A tryptophan, flanked by a tyrosine and a phenylalanine, lay at the heart of the site on the target, a bacterial protein annotated as nicotinic acid mononucleotide adenyltransferase. The binder was a 64-residue minibinder with two helices. All structures and outcomes described here were predicted by a model, and none was measured.

Target sequence: MKKYILIALVFIGTAAYAQNSNEPKLEPKGDLTLVTYFYDNGAVQQEGAFNKNGALEGLWTSYDFKGDKLTQGNYSNGIKTGKWFFWTENSLKEVDFVDSKITSVNEWNRKSELAISMK

Starting binder: QKKSMASILKPEFEIQKRLAKYVIKYFKKNYGLSDEEVEKLLENLEKQDKADEELLKALEEIEQ

Predicted complex (target, then binder):
């Protein structure tokens, strides 16, 4: 029995994993580099930009597997600033940031628009 | 149970860290950064990683 037969069988699994390319899409645009990162099913997971310092810059948005927003807000040179939005199953949370520090948190419960419109 | 802000952000920060490293490699290749310039960008990334950990702790305390 030859040792090399067992080695060949081991590589079948690793080849399958190596073909799972979940690489970010990079697109230069002026002083920014736009980035899109995907779930394994091809849906967008995060999108935003990096500046020339390699820091997050401008509007960033994240999504769940279904394409619904999870988070959205702005960065300035890697620092969260302004209003940030967090979508959970039953609420929207609004967080204000100054220099990556939380200055306020508000919570808004989602309500059916159909139930509201029947008034 | 409701999904917390910290539980949403934690995996997002890990992805952003990987993206930042990928972008720094892209910058080195396409803009001809020196090893010293790359190391400075990586140091800034480490500072941001620590700030992200502190933010997660703060959010966990708020959302108890």
């Amino acid at each position: 029995m030859k040792k090399y037969i067992l080695i060949a069988l081991v590589f079948i699994g690793t080849a399958a994993y190596a073909q799972n390319s979940n690489e970010p899409k990079l697109e230069p645009k002026g002083d920014l580099t736009l980035v899109t990162y995907f779930y394994d099913n091809g849906a967008v997971q995060q999108e935003g930009a990096f500046n020339k310092n390699g820091a997050l810059e401008g509007l960033w948005t994240s999504y769940d597997f279904k394409g619904d927003k999870l988070t959205q807000g702005n960065y300035s040179n890697g620092i969260k600033t302004g209003k940030w939005f967090f979508w959970t199953e039953n609420s929207l949370k609004e967080v204000d940031f100054v220099d990556s520090k939380i200055t306020s948190v508000n919570e808004w419960n989602r309500k059916s628009e159909l139930a509201i419109s029947m008034k | 149970q409701k999904k917390s802000m910290a539980s949403i952000l934690k995996p997002e920060f890990e992805i952003q860290k990987r993206l930042a490293k990928y972008v720094i490699k892209y910058f080195k290749k396409n803009y001809g950064l020196s090893d010293e310039e790359v190391e400075k960008l990586l140091e800034n990334l480490e500072k941001q990683d620590k700030a992200d950990e502190e933010l997660l702790k703060a959010l966990e305390e708020i959302e108890q």

The binder's first helix crossed that aromatic patch, formed by target Trp60, Tyr37 and Phe50, while its second ran past target Lys80, Phe97 and Ile102. Each step made changes to the parent sequence, meaning the best design so far.

## Step 1: Along the first helix

Phe13Glu, Ala20Glu and Tyr26His together seemed, in the prediction, to hurt binding badly. The original residues had rested against target Lys80, Phe50 and Leu26, respectively. The variant could not be placed reliably, so its contacts were unknown, but burying new carboxylates, especially beside Phe50, may have been costly.

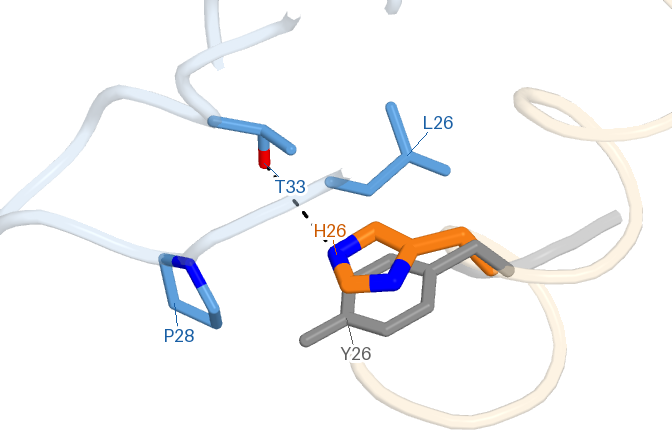
Tyr26His near target Leu26, Pro28 and Thr33, with the old side chain gray, the new one orange and target residues blue. These views use one predicted model apiece and draw its polar contacts as dashes; the discussion ignores those that don't recur across predictions.

## Step 2: The amino terminus

What Lys2Glu and Met5Gln did to predicted binding was reduce it. Position 2 scarcely reached the target in either form. Met5 had lain against target Phe86, Lys93 and Val95, whereas glutamine hydrogen-bonded to Lys93 and the Trp87 backbone. Those bonds probably failed to repay the lost nonpolar packing.

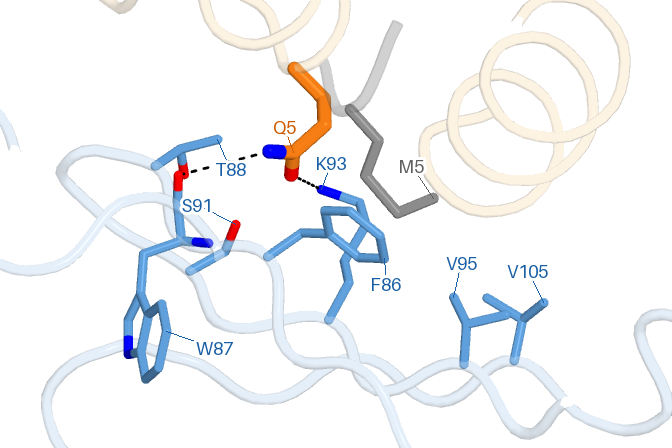
Met5Gln among target Phe86, Trp87, Lys93 and Val95.

## Step 3: Positions 9, 22 and 63

With Leu9Asp, Tyr22Phe and Glu63Leu in place, the binder was predicted to fall far short of the parent. Leu9 had contacted target Lys80 and Phe86, Tyr22 had covered Pro24 and Leu26, and Glu63 had paired with Lys93. No dependable complex emerged. Charge beside Phe86 and removal of the salt bridge were both plausible causes.

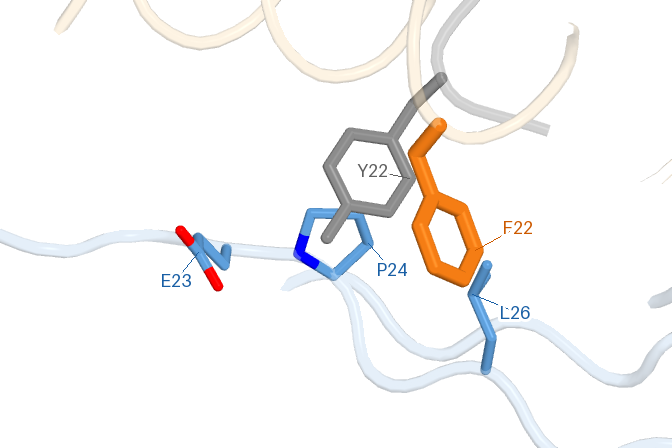
Tyr22Phe, overlaid on the parent's pose, near target Glu23, Pro24 and Leu26.

## Step 4: Positions 2 and 16

The Lys2Asn, Gln16Glu variant was expected to bind about as well as the parent. Asn2 only brushed the target. Glu16 lost glutamine's hydrogen bond to target Gln46 but kept the one to Tyr75 and the packing on Leu56, suggesting that a polar side chain of similar shape sufficed.

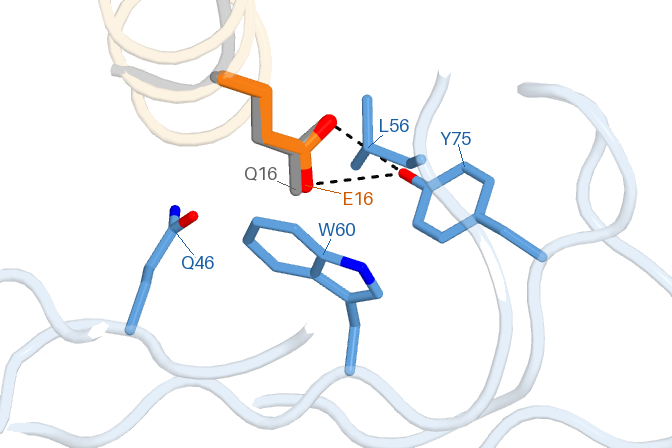
Gln16Glu beside target Gln46, Leu56, Trp60 and Tyr75.

## Step 5: Positions 19, 22 and 41

Once Leu19Asn, Tyr22Ser and Leu41Ile were made, the modelled grip became far looser. Leu19 had nestled among target Pro24, Val35, Tyr37, Phe50 and Trp60, with Tyr22 alongside and Leu41 against target Asn53. The variant's placement was uncertain, though shortening two neighboring side chains together may have removed too much packing.

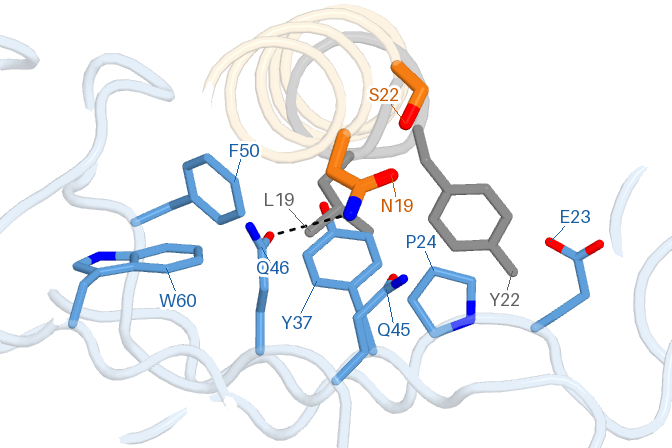
Leu19Asn and Tyr22Ser near target Pro24, Tyr37, Phe50 and Trp60.

## Step 6: Positions 2 and 12

Lys2Arg with Glu12Met seemed to hurt predicted binding. Position 2 stayed free of lasting contact. Met12 retained a backbone hydrogen bond to target Gln46 and touched Ser62, but gave up glutamate's hydrogen bonds to Ser62 and Thr71. In this pose it apparently found little packing in exchange.

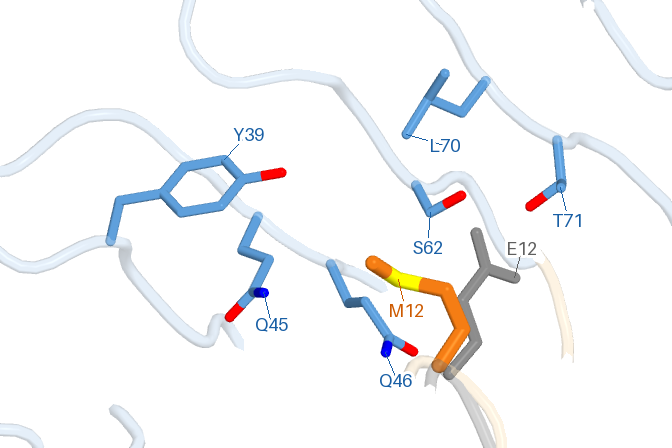
Glu12Met near target Gln46, Ser62 and Thr71.

## Step 7: Neighbors in the first helix

The effect of Glu12Tyr and Phe13Ala was a large reduction in predicted binding. Tyr12 exchanged the hydrogen bonds to target Ser62 and Thr71 for others to Tyr39 and the Tyr63 backbone, while Ala13 could not reach Lys80 as phenylalanine had. Either the bulky new ring or the missing old one could have been responsible.

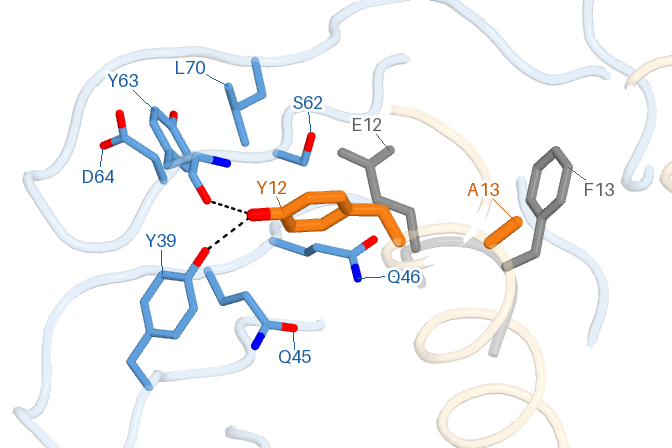
Glu12Tyr and Phe13Ala, with target Tyr39, Gln46, Ser62 and Tyr63.

## Step 8: Positions 4, 6 and 41

With Ser4Thr, Ala6Leu and Leu41Met in place, the binder was predicted to outbind the parent, and all three were carried forward. Their own contacts explained little: Thr4 newly grazed target Thr88, position 6 remained unengaged, and Met41 met Asn53 as leucine had. The benefit may have been indirect, since binder Lys3 gained a salt bridge to target Asp64 and packing on Leu70 and Thr88.

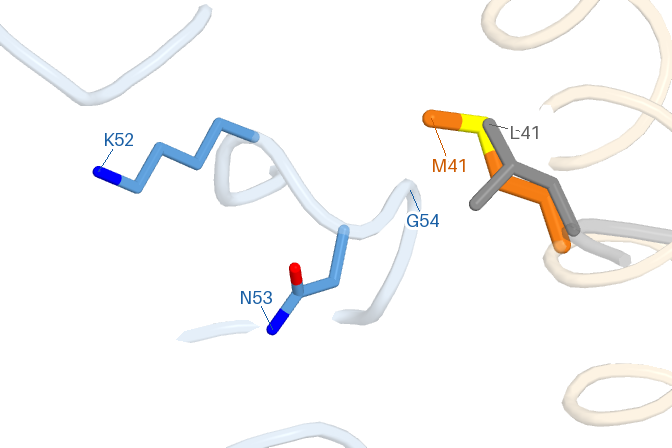
Leu41Met beside target Lys52, Asn53 and Gly54.

## Step 9: Positions 3, 12 and 54

The Lys3Leu, Glu12Leu, Glu54Asp variant was expected to bind less avidly than its new parent. Leu3 kept a backbone hydrogen bond with target Glu89 but could not pair with Asp64. Leu12 surrendered glutamate's hydrogen bonds and touched only Gln46, and Asp54 lost a faint contact with Lys101. Polar interactions had apparently been removed without enough packing in return.

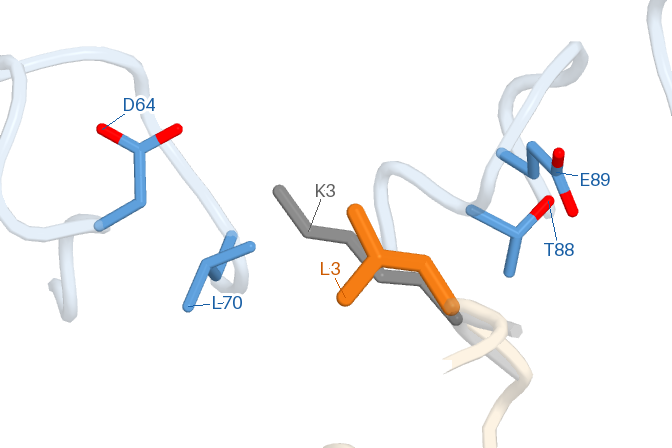
Lys3Leu near target Asp64, Leu70, Thr88 and Glu89.

## Step 10: Opposite ends of the first helix

After Lys3Asn and Phe27Tyr, the computed grip was about as tight as the parent's. Asn3 kept only the backbone bond with target Glu89, suggesting that lysine's salt bridge was dispensable. Tyr27 preserved ring packing on target Thr33 and Lys52 and added hydrogen bonds to Thr33 and the Asn51 backbone, which may have offset any loss.

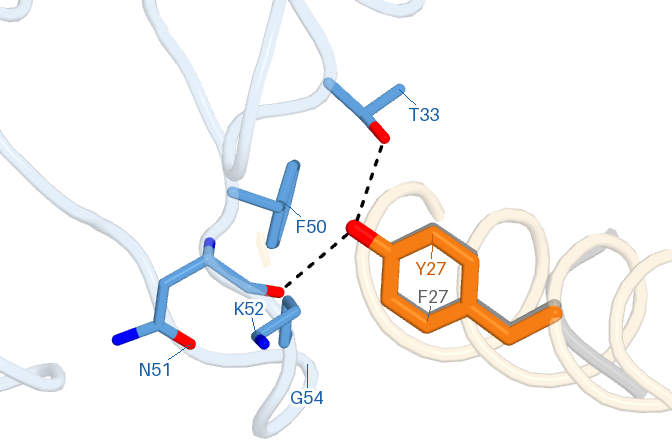
Phe27Tyr near target Thr33, Asn51 and Lys52.

## Step 11: Positions 12 and 55

Glu12Met with Leu55Thr seemed to help predicted binding, and this variant became the parent sequence. Methionine again gave up glutamate's side-chain hydrogen bonds, but now packed against target Trp60 and Trp84 as well as Gln46, Ser62 and Thr71. Its flexible, sulfur-containing chain suited those indole rings. Thr55 lost leucine's contact with target Ile102, stayed on Phe97 and added a hydrogen bond to Lys80. The contrast with step 6 suggested that methionine's value depended on the surrounding sequence, although neither change was tested alone.

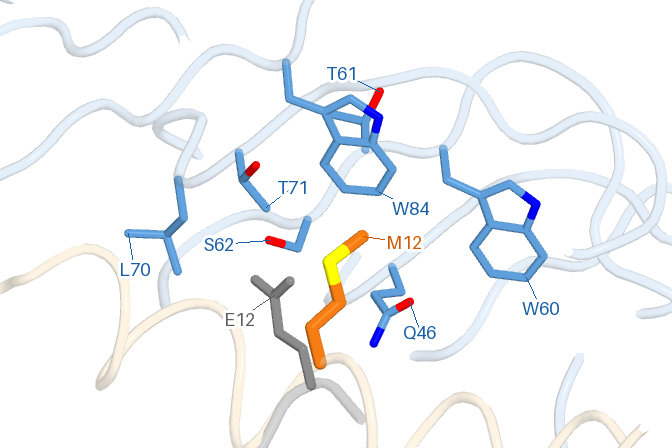
Glu12Met among target Gln46, Trp60, Ser62, Thr71 and Trp84.

## Step 12: Positions 8, 22 and 26

What Ile8Asn, Tyr22Leu and Tyr26Met did to modelled binding was essentially nothing. Asn8 traded packing on target Thr71 and Thr88 for hydrogen bonds to the Leu70 and Trp87 backbones. Leu22 still covered target Pro24 and Met26 still met target Leu26, so aromatic rings appeared unnecessary at this edge.

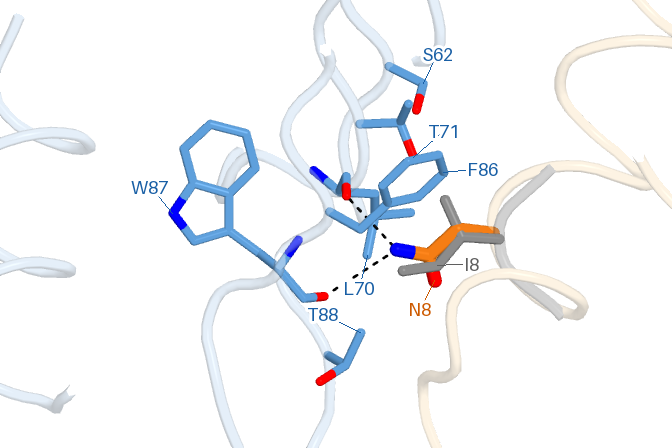
Ile8Asn near target Leu70, Thr71, Trp87 and Thr88.

## Step 13: The middle of the first helix

With Ile15Gln, Gln16Tyr and Val23Phe in place, the binder was predicted to underperform the parent by a wide margin. Gln15 lost contact with target Gln45, Tyr16 replaced hydrogen bonds to Gln46 and Tyr75 with one to Ser62, and Phe23 spread beyond Phe50 to Thr33 and Gly54. Meanwhile binder Met12 came away from target Gln46 and Trp60, perhaps displaced by the added bulk.

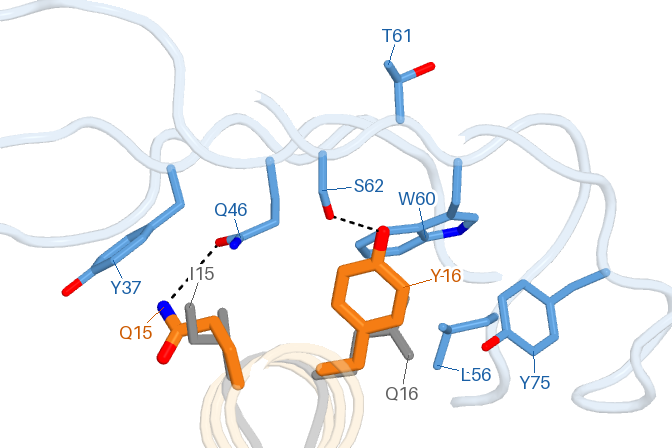
Gln16Tyr and Ile15Gln near target Tyr37, Gln46, Trp60 and Tyr75.

## Step 14: Positions 3, 14 and 58

The Lys3Arg, Glu14Ala, Ala58Gln variant was expected to bind about as well as the parent. Arg3 restored the salt bridge to target Asp64, which lysine had lost in this parent, and position 14 stayed clear of the target. Gln58 reached further than alanine to hydrogen-bond with the target's Ile102 backbone. Such peripheral bonds presumably gained little over bonds to water.

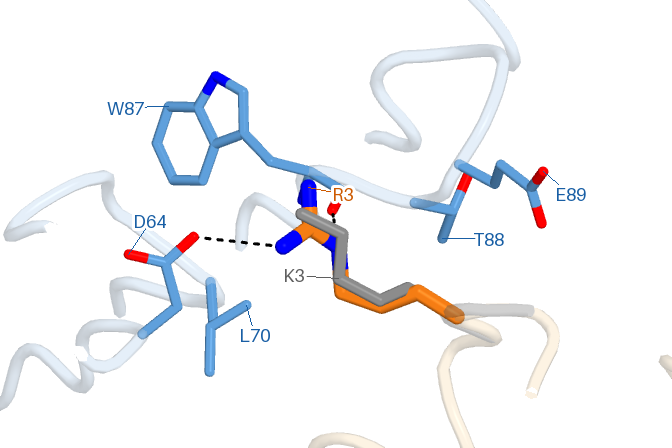
Lys3Arg near target Asp64, Leu70, Trp87 and Glu89.

## Step 15: Positions 13 and 15

Once Phe13Leu and Ile15Tyr were made, the predicted grip remained much the same. Leu13 only skimmed target Lys80, but binder Leu9 took up contact there, possibly compensating. Tyr15 left target Gln46 yet still covered Tyr37 and Gln45, a surface that seemed to accept a ring.

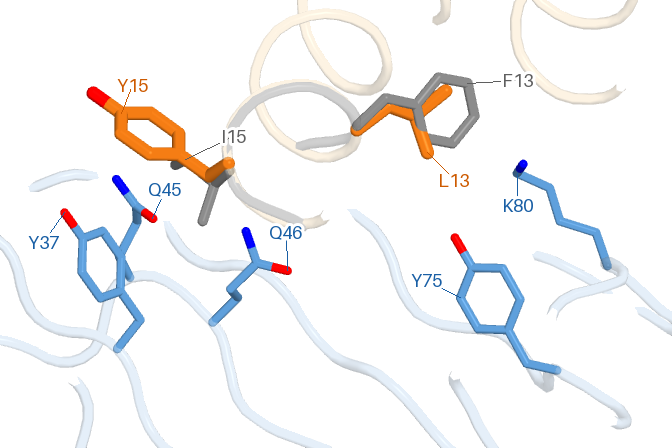
Ile15Tyr and Phe13Leu near target Tyr37, Gln45 and Lys80.

## Step 16: Positions 3, 27 and 53

Lys3Arg, Phe27Leu and Glu53Lys seemed neutral for predicted binding. Arginine again paired with target Asp64, and binder position 53 stayed outside the interface. Leu27 made only glancing contact where phenylalanine had rested on target Thr33, Lys52 and Gly54, so the ring either mattered little or was compensated.

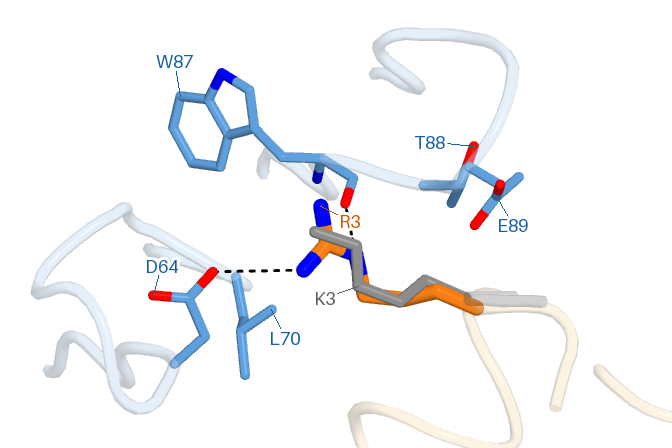
Lys3Arg beside target Asp64, Trp87 and Glu89.

## Step 17: Positions 13, 19 and 22

Phe13Leu, Leu19Val and Tyr22Arg did essentially nothing to computed binding. Leu13 again loosened the contact with target Lys80. The shorter Val19 lost target Val35 and Trp60 but kept Pro24, Tyr37 and Phe50. Arg22 stayed on Pro24 and gained a salt bridge with target Glu23, perhaps balancing the reduced packing.

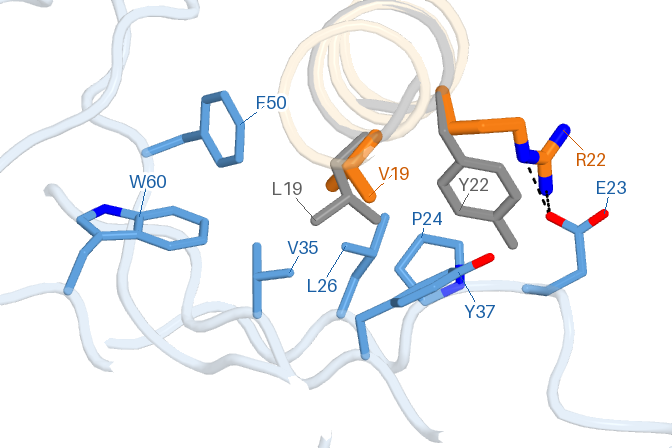
Leu19Val and Tyr22Arg near target Glu23, Pro24, Tyr37 and Phe50.

## Step 18: Positions 19 and 51

With Leu19Glu and Ala51Ser in place, the binder was predicted to match the parent. Glu19 retained only target Pro24 and Tyr37, while Ser51 turned a faint contact with target Ser100 into a hydrogen bond. The contacts did not readily explain this tolerance of charge, which cautioned against blaming step 5 on polarity at position 19 alone.

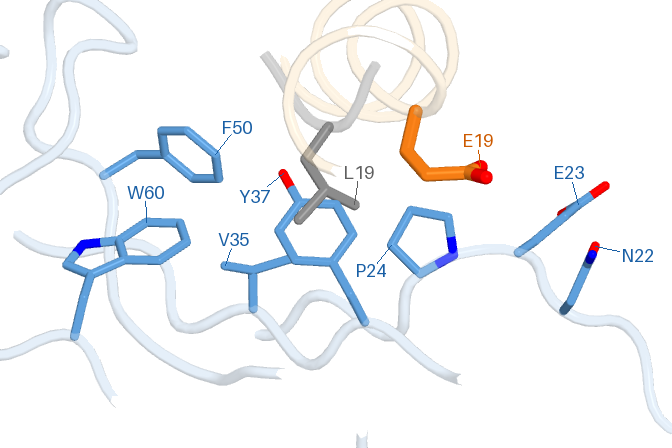
Leu19Glu near target Pro24, Tyr37, Phe50 and Trp60.

## Step 19: Positions 12, 15 and 16

The Met12Asn, Ile15Leu, Gln16Leu variant was expected to bind less avidly than the parent. Leu15 reproduced isoleucine's contacts. Asn12, however, exchanged methionine's broad packing for a hydrogen bond to target Gln46, and Leu16 could not hydrogen-bond to Gln46 or Tyr75. Those losses were the likelier causes.

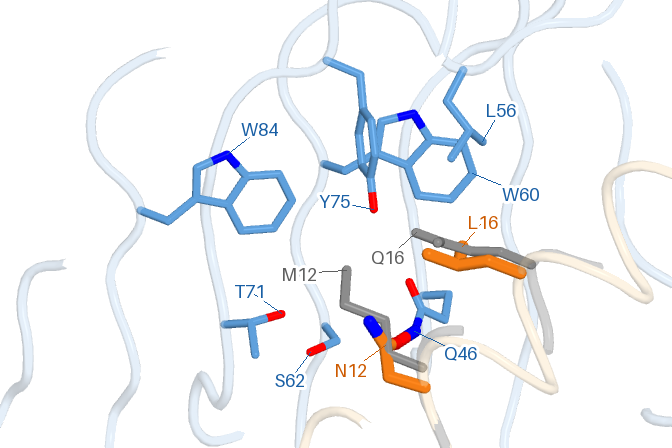
Met12Asn and Gln16Leu near target Gln46, Trp60, Tyr75 and Trp84.

## What the predictions favored

The best design came from step 11 and carried Ser4Thr, Ala6Leu, Glu12Met, Leu41Met and Leu55Thr. It was predicted to bind far better than the starting binder, with a confidently modelled interface.

Final binder: QKKTMLSILKPMFEIQKRLAKYVIKYFKKNYGLSDEEVEKMLENLEKQDKADEETLKALEEIEQ

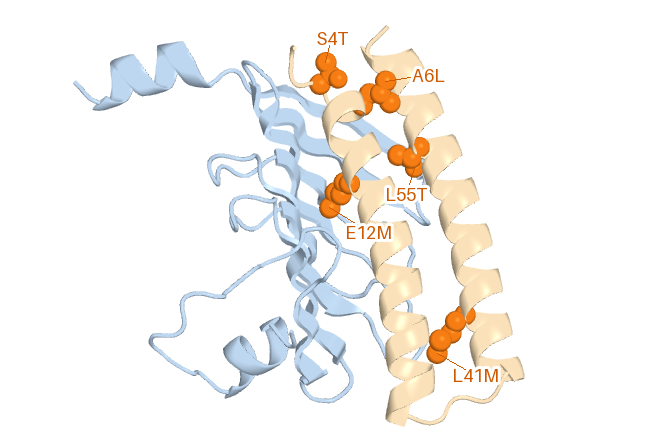
The final complex, with the target pale blue, the binder pale orange and the changed side chains as orange spheres.

The first helix carried most of the interface. The predictions favored nonpolar residues at binder positions 5 and 9 against target Phe86, methionine at 12 provided it reached Trp60 and Trp84, and glutamine or glutamate at 16 facing Tyr75. Leucine at 19 covered the aromatic patch most fully, though it was replaceable, with compact Ala20 and Val23 beside target Phe50. Positions 13 and 15 suited sizable hydrophobic side chains. On the second helix, Thr55 and Asp52 engaged target Lys80, while Leu59 and Ile62 covered Ile102.

Binder positions 3, 8, 22, 26 and 27 accepted varied chemistry, and extra peripheral polar bonds generally brought no predicted gain. The choices to avoid, each seen only alongside other changes, were acids at 9, 13 or 20, alanine at 13, glutamine at 5, tyrosine, leucine or asparagine at 12, tyrosine or leucine at 16, phenylalanine at 23, and short polar residues at 19 and 22 together.